# Designing an antibody Fv against a HutD family protein

A leucine on one of the target's β-strands meets both the heavy and light chains of the starting antibody Fv. The target is a HutD family protein from Micrococcaceae. All structures and binding outcomes here are computed, and none comes from an experiment.

Target sequence: MPKPSGFKVVHPARLSRMRWANGGGATREIGIGFRDAPHTAGYAWRLSLAELTRAADFSLLPGIDRIFTLASPGPLTLSINGVQRTLELGQAVEFTGEAKVQVALLTAGPQLGLNLMTHRSISAGAVLTARRNGRLQLDPRAGVVAATVLAGRATLTGDRRLTDLATLILGSEVEELHAEDCLLAVTTIHSD

Starting design: VH: QVQLVQSGAEVKKPGASVKLSCKASGFNVKFSTISWVRQAPGQGLEWMGEIKIKDLKTNYAQKFQGRVTITADTSTSTAYMELSSLRSEDTAVYYCARARRIAPLSGNVLKILVILSWGQGTLVTVSS VL: DIQMTQSPSSLSASVGDKVTITCHASQGISEALAWYQQKPGKAPKPLIYAASQLQSGVPSRFSGGGSGADYTLTISSLQPEDFATYYCQQGYSRPYTFGQGTKVEIK

The predicted pose of the binder on its target:
């Protein structure tokens, strides 16, 4: 799936849920990217939506760096190597895949997290979240690979509407969004 | 967890050099920039320079060009800053900082420098 | 070099007050603006990056805004632990200069 020329829009409600072995949640894969190199080191980046339904541990993922962004109303508290982090909608935390990460859910109902995973030897990533109105250009030459609507809405060229948790995955061309009180999470990747 | 652990305090005479270390852990060092920032007693923060770990390229503030050398040892995830020809006005706390270049949400193609975490600081005192 | 000028250089406020600190760049910096909090004897603590992005673990009473050359840090309801010196920094072009700082004292 390297470098398609066009964009695609992913709606998580239409994605298969992959339940966690510990029963504490499920994951939907939004997107995956590779370097254009011929070697087989694995993905450069993976973006997923985690559904958290009860207190549970995150899986250890050796060699992977992670950024977790809360994609549902807060608060959500994570314990990362014993250090508490409380997130509100759109706030993020970075940790290594070797870290012990625990979710302390005290309320009924699922919490949603946008997970960026990068292979440490291949790439690094960032997730920037901001509320925007008006036109916004997303440029893959700046490392932008995806934009996720956390709240509000955005319109893509041709009047296509992006609703809650829809993700635009960029190809090789600049894309323009028209944001309407939109909380947008933009994923960027830097690789060799 | 993200850590930048710096070497201990130094006392130097004018004309000497000092070499400080900054050991990084808990984040992707390969794709990071390590910046060095100093703060003289009672003063503000002053950016000195940086090293991009991926290619070991350095950039220095013009004020320090010729006196500062920033290096890194990727095998130990340690950055170093050496300041030569020390003067009393070089008395300061010296910080290393983890930085990354990211694309801002403004829609520009420019990447911006963002400091994500700081080391604890190293006091360097230069006195006769 | 891009000059960064903060206002005010110091202020006193009561617990619960709204505090606004401004940072003016000598040219446009395309939202490449960060805010830090520093308490005596401690390293700076990142608060805001990219003008408006709240760092993880920073209380939601802190917010950032602005564009072009003019930026603000706002503390919506000042708390006793917020007394500190606050610095802005531009990340647009080298050298990545800081503002001179704003000392916030609690009455």

Numbering runs sequentially along each chain, following no antibody scheme, and binder residues are marked heavy or light. The leucine is target Leu128. The site also includes the acidic Glu94 on a strand, and a stretch from Arg120 to Ala124 beside the terminal Asp192. Each variant is built on and compared with the template, the best design so far, which stays in place until a variant improves on it.

1. Tyrosine in place of heavy Phe31, in CDR-H1, is predicted to leave the Fv a weaker binder. Phenylalanine rests against target Ile122, Ser123, Ala124 and His190 through Asp192. Tyrosine adds a hydrogen bond to the Ile122 backbone but loses His190, suggesting that the extra hydroxyl costs more in fit than it returns.

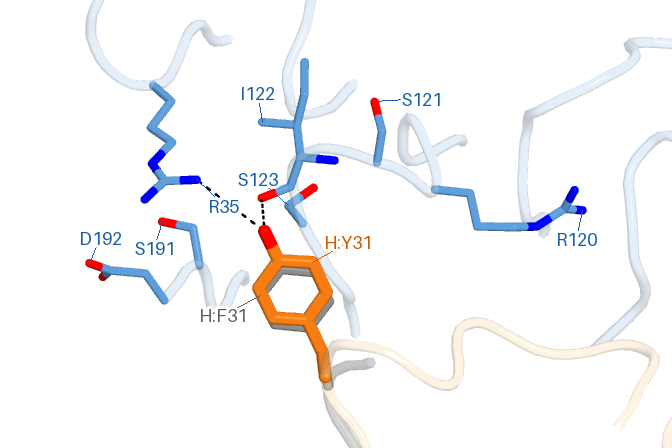
Heavy Phe31 (old side chain, gray) becomes tyrosine (new, orange) near target Ile122, Ser123 and Asp192 (blue). Dashes in these pictures mark polar contacts in a single prediction; only those that persist from model to model count as bonds in the text.

2. Tyrosine in place of both heavy Phe27 and heavy Phe31 is expected to strongly disfavor complex formation. Phe27, also in CDR-H1, only grazes target Glu94 and Thr96. No reliable bound structure emerges. Since Tyr31 alone costs less, Tyr27 appears to add to the damage.

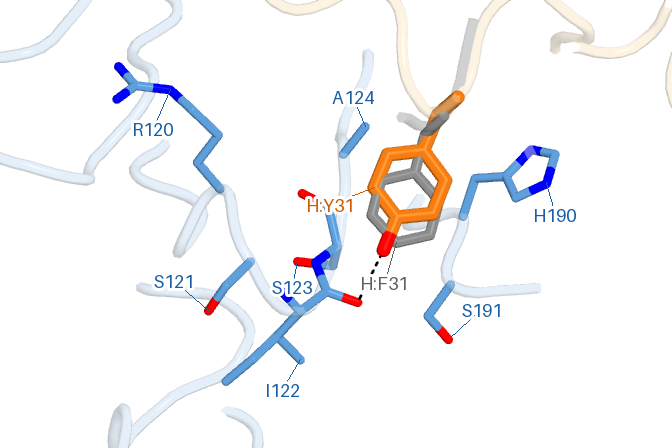
Tyrosine replaces heavy Phe31 near target Ile122, Ala124 and His190.

3. The variant with phenylalanine in place of heavy Arg100, in CDR-H3, is predicted to bind far less strongly. Arginine forms a salt bridge with target Glu94 and a hydrogen bond to the Gly125 backbone. A phenyl ring can supply neither, which may be why the complex cannot be modelled with confidence.

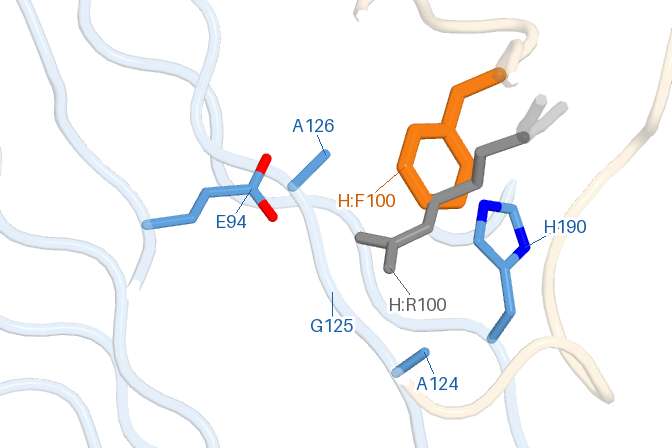
Phenylalanine replaces heavy Arg100 near target Glu94 and Gly125.

4. Leucine in place of heavy Ile102, with isoleucine in place of heavy Pro104, yields a much looser binder in the prediction. In this part of CDR-H3, Ile102 lies against target Leu128 and Pro104 brushes it. The variant has no dependable pose. Altered branching or the loss of proline's rigidity could each be responsible.

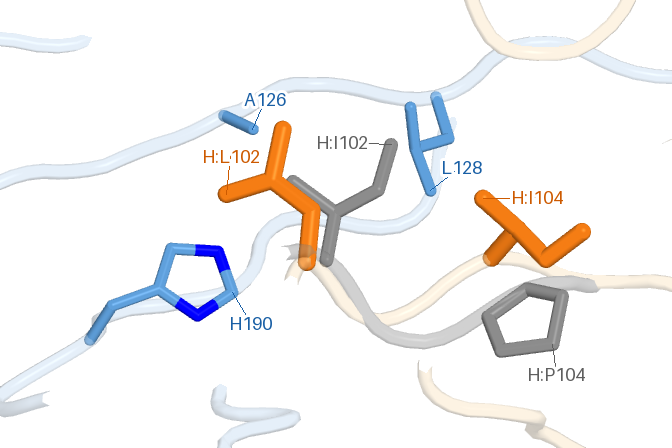
Leucine and isoleucine replace heavy Ile102 and Pro104 near target Ala126 and Leu128.

5. Threonine in place of heavy Phe31 and phenylalanine in place of heavy Pro104 leave a far weaker predicted binder. Threonine is too small to cover the ring's patch around target Ala124, while position 104 gains bulk near Leu128. With the pose uncertain, their effects cannot be separated.

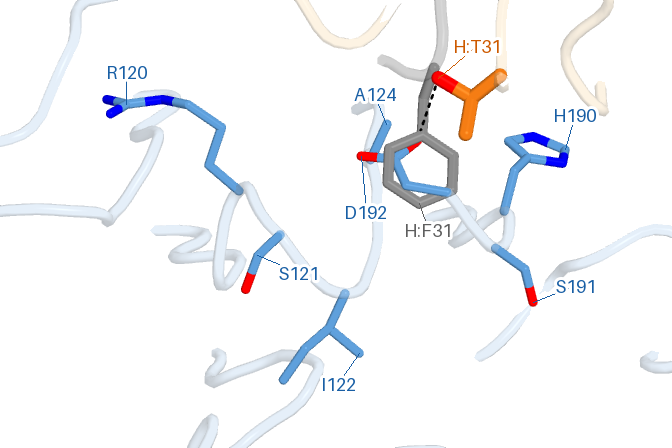
Threonine replaces heavy Phe31 near target Ile122, Ala124 and His190.

6. Isoleucine in place of heavy Leu105 (CDR-H3), with asparagine in place of light Gln53 (CDR-L2), is expected to favor complex formation. Isoleucine keeps leucine's contacts with target Leu128, Ala130 and Val186 and adds Thr129 and Arg132. The shorter asparagine stops packing against Thr129, but keeps the hydrogen bond to its backbone and gains one to its side chain. Light Ala50 now reaches Leu128, although light Ser56 loses its bond to the target Ala92 backbone. Either substitution could supply the gain, and both enter the template.

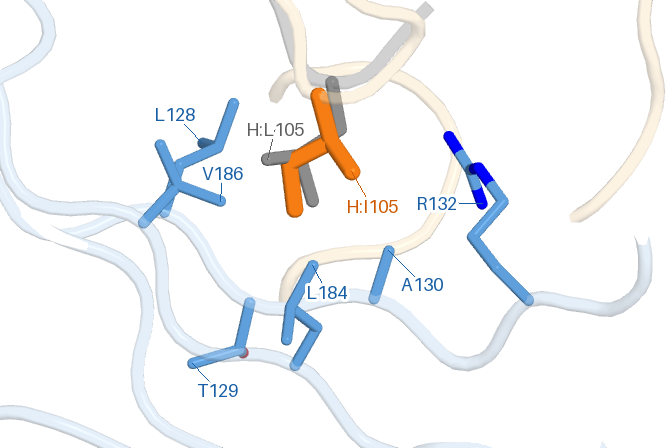
Isoleucine replaces heavy Leu105 near target Leu128, Ala130 and Val186.

7. The variant with glutamine in place of heavy Arg98 and threonine in place of heavy Ile105 is computed to bind much less strongly. Neutral glutamine, at the base of CDR-H3, gives up the salt bridge to target Glu94. Threonine hydrogen-bonds to Arg132 but no longer packs against Thr129 or Ala130, and the light chain's recent gains disappear. Lost charge pairing and lost nonpolar surface may both count.

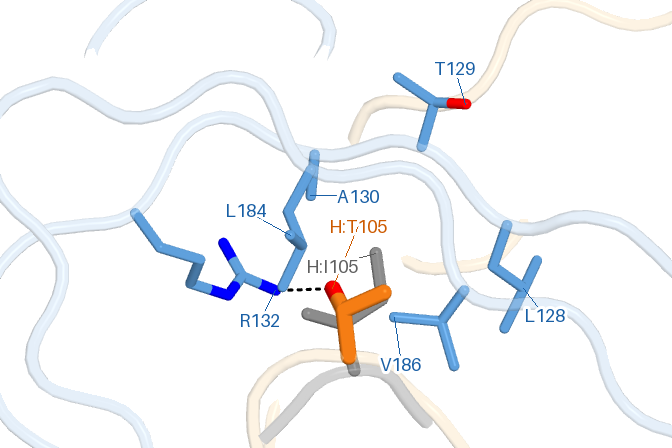
Threonine replaces heavy Ile105 near target Leu128, Arg132 and Val186.

8. Glutamate in place of heavy Phe31, with leucine in place of heavy Ile105, yields a far looser modelled binder. No trustworthy pose is found. Leucine served at 105 in the starting design, so suspicion falls on glutamate, which trades ring packing for a negative charge near target Asp192.

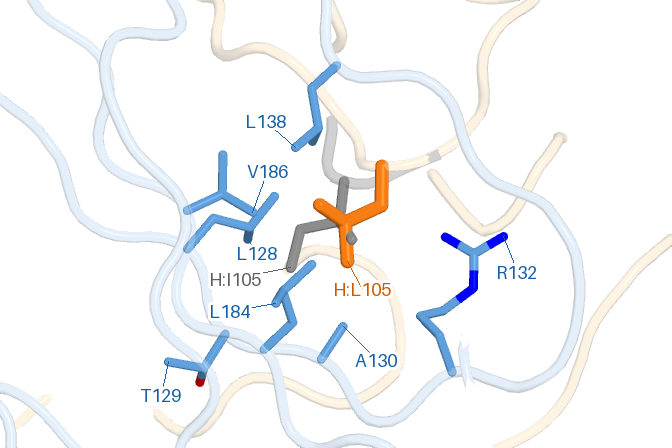
Leucine replaces heavy Ile105 near target Leu128, Ala130 and Val186.

9. Serine in place of heavy Arg98 and phenylalanine in place of heavy Pro104 are predicted to leave a much weaker binder. Phe104 settles against target Leu128, and heavy Ile105 adds contacts with Arg132 and Leu136. However, the salt bridge from position 98 to Glu94 goes, heavy Asn28 loses its bonds to the target Arg120 and Ser123 backbones, and heavy Phe31 leaves Ile122. Gains in CDR-H3 seem unable to offset these losses.

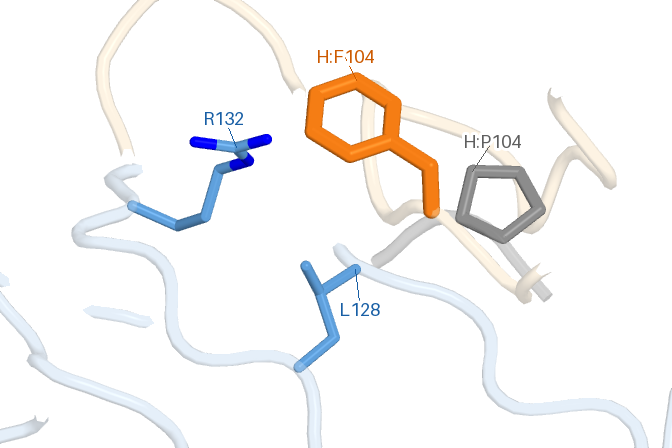
Phenylalanine replaces heavy Pro104 near target Leu128 and Arg132.

10. Aspartate in place of heavy Gly107, with proline in place of heavy Lys111, is expected to disfavor complex formation. Both lie in CDR-H3. Like glycine, aspartate only skims the target around Gln137, while proline forfeits lysine's packing and hydrogen bonds at Ala142 and His190. Neighboring residues gain contacts with Gln137, but heavy Arg98 loses Glu94 and heavy Ile102 loses Ala126, suggesting that the loop shifts unfavorably.

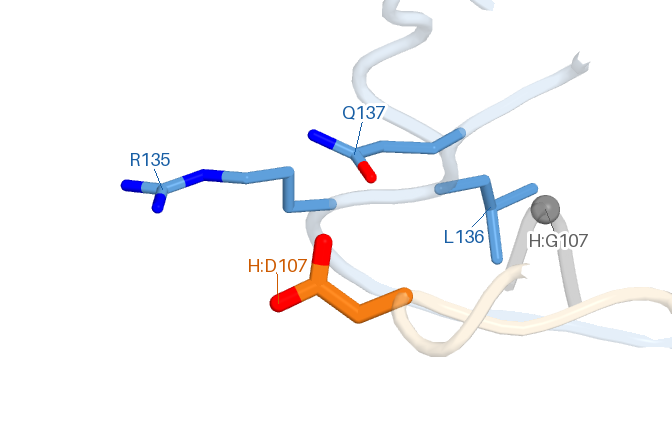
Aspartate replaces heavy Gly107 near target Arg135, Leu136 and Gln137, with the old binder laid onto the new pose.

11. The variant with glycine in place of heavy Phe31 and valine in place of heavy Ile102 is predicted to bind far less strongly. Of the ring's contacts, only a faint touch on target Ala124 remains, and valine scarcely reaches Ala126 and Leu128, where isoleucine packs. Both substitutions remove nonpolar surface, the likely cost.

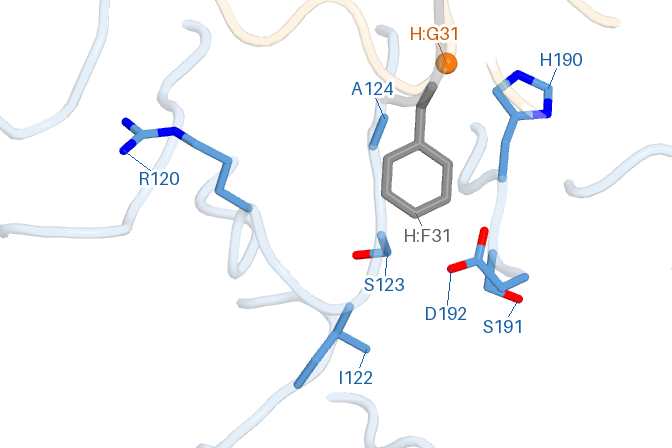
Glycine replaces heavy Phe31 near target Ile122, Ser123 and Ala124.

12. Leucine in place of heavy Val109 (CDR-H3), with glycine in place of light Ser52 (CDR-L2), yields a looser predicted binder. Neither template residue holds a lasting contact. Leucine reaches target Asp139, a poor partner for a hydrocarbon, glycine stays out of contact, and heavy Ile102 slips off Ala126. These small changes explain little.

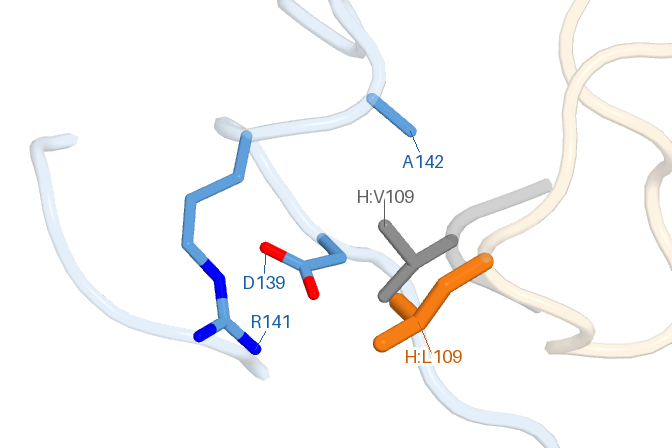
Leucine replaces heavy Val109 near target Asp139, Arg141 and Ala142.

13. Lysine in place of heavy Phe31 and tyrosine in place of light Asn53 leave a far weaker binder by computation. The pose is unresolved. Lysine lacks the flat ring that covers target Ile122 to Ala124, and tyrosine may be too large to reproduce asparagine's bonds to Thr129.

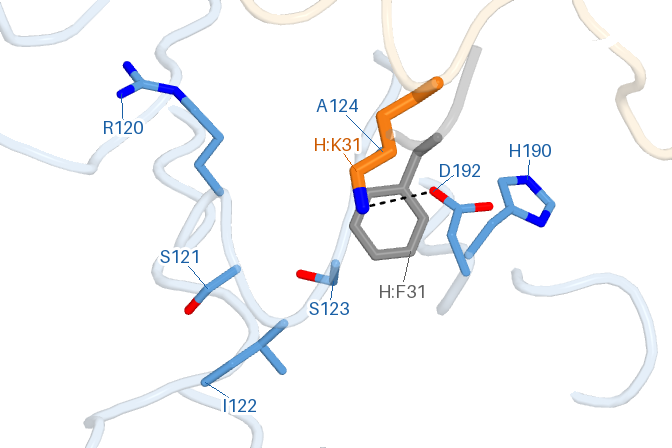
Lysine replaces heavy Phe31 near target Ile122, Ala124 and Asp192.

14. Tyrosine in place of heavy Arg101, with arginine in place of heavy Pro104, is predicted to disfavor complex formation. The backbone hydrogen bond from CDR-H3 position 101 to target His190 fades to a glancing contact, and Arg104 finds no partner. Heavy Ile102, heavy Ile105 and light Ala50 lose packing on target Ala126, Thr129 and Leu128 respectively, perhaps because the loop changes shape.

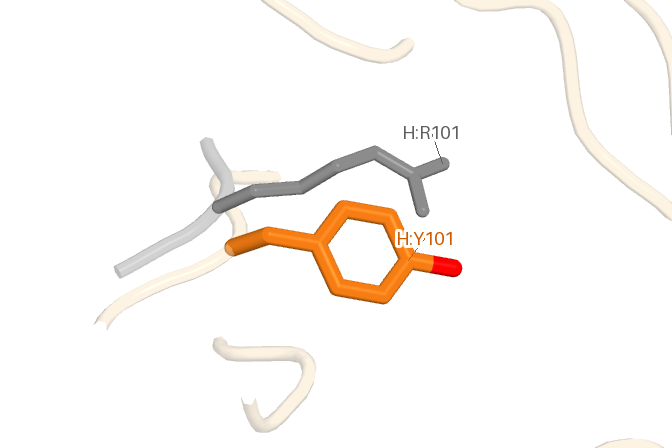
Tyrosine replaces heavy Arg101, with no target residue close enough to draw.

15. The variant with histidine in place of heavy Arg101 is expected to bind more strongly. The backbone bond to target His190 disappears and histidine makes no stable contact, so the contacts do not explain the gain. That bond is evidently dispensable, and His101 joins the template.

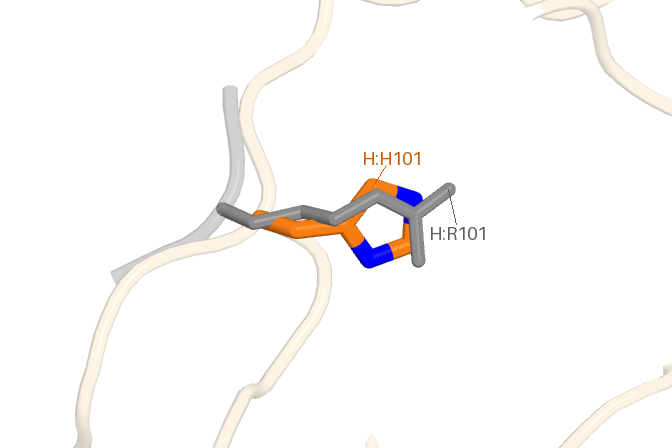
Histidine replaces heavy Arg101, with no target residue near enough to show.

16. Lysine in place of heavy Leu116 (CDR-H3), with glutamate in place of light Ser56 (CDR-L2), yields a tighter predicted binder. Leucine has no regular partner, whereas lysine forms a salt bridge with target Glu94. Glutamate keeps serine's packing on Val93 and trades a hydrogen bond to Arg85 for packing on Glu94 and a bond to its backbone. This brings two negative charges close, which the lysine may offset. Heavy Asn28 loses its bond to target Ser123. Neither substitution is tested alone, and both enter the template.

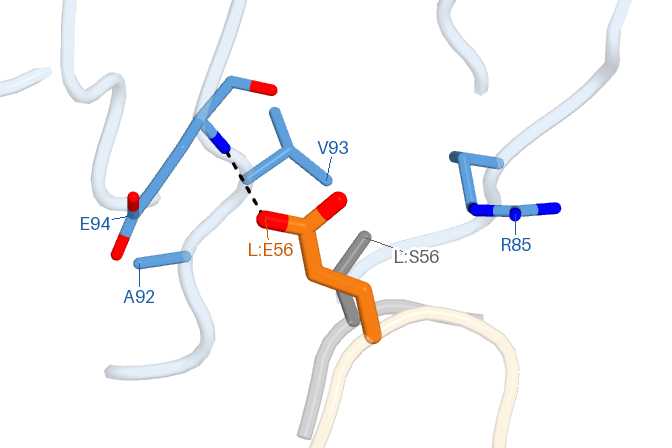
Glutamate replaces light Ser56 near target Arg85, Val93 and Glu94.

17. Aspartate in place of heavy Ile105 is predicted to leave a far weaker binder. Isoleucine covers target Leu128, Thr129, Ala130 and Val186, and no convincing pose forms without it. Burying a charge on this largely nonpolar patch is probably too costly, even with Arg132 nearby.

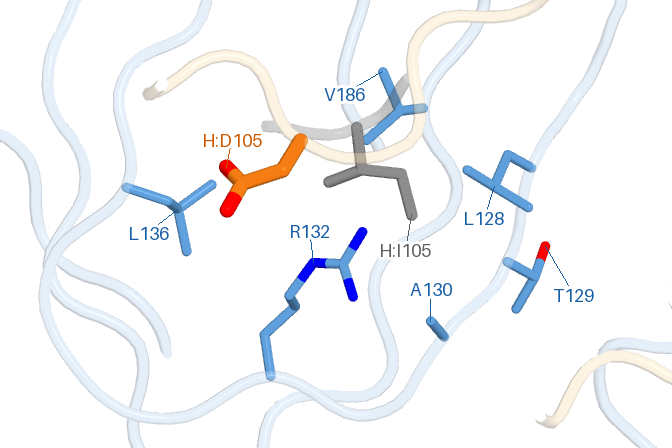
Aspartate replaces heavy Ile105 near target Leu128, Ala130, Arg132 and Val186.

The best design is variant 16, carrying heavy His101, Ile105 and Lys116 with light Asn53 and Glu56. It is predicted to bind far better than the starting design, with a confidently modelled interface.

Final design: VH: QVQLVQSGAEVKKPGASVKLSCKASGFNVKFSTISWVRQAPGQGLEWMGEIKIKDLKTNYAQKFQGRVTITADTSTSTAYMELSSLRSEDTAVYYCARARHIAPISGNVLKILVIKSWGQGTLVTVSS VL: DIQMTQSPSSLSASVGDKVTITCHASQGISEALAWYQQKPGKAPKPLIYAASNLQEGVPSRFSGGGSGADYTLTISSLQPEDFATYYCQQGYSRPYTFGQGTKVEIK

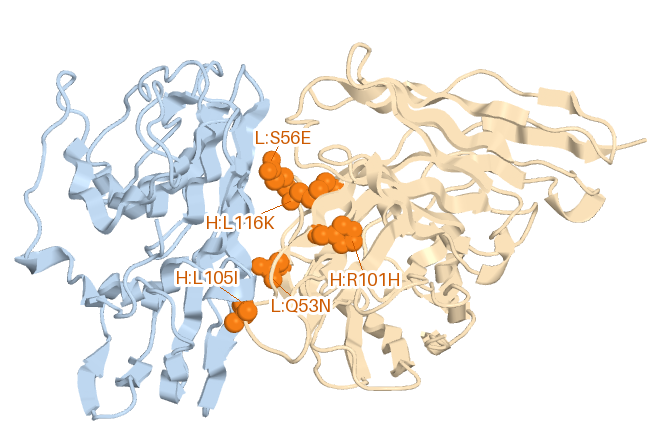
The final complex, with the target pale blue, the binder pale orange and side chains that differ from the start as orange spheres.

The predictions favor nonpolar cover for target Leu128 and its neighbors, supplied by heavy Ile102 and Ile105 with light Tyr49 and Ala50. Beside them, the small amide of light Asn53 suits Thr129. The patch around target Ile122 to Ala124 favors phenylalanine at heavy 31, where even tyrosine falls short.

The target's acidic residues favor positive partners: heavy Lys30 and Lys54 for Asp192, and heavy Lys116 for Glu94. Heavy Arg98 and Arg100 no longer bridge to Glu94 in the final model, though Arg100 still bonds to the Gly125 backbone, and every variant replacing either fares much worse. Heavy 101 favors histidine over arginine without needing a contact.

The predictions argue against a negative charge at heavy 105, a phenyl ring at heavy 100 and, from paired substitutions only, shrinking heavy 31 or 102 or replacing heavy Pro104. A new contact seldom appears to pay when established packing is lost with it.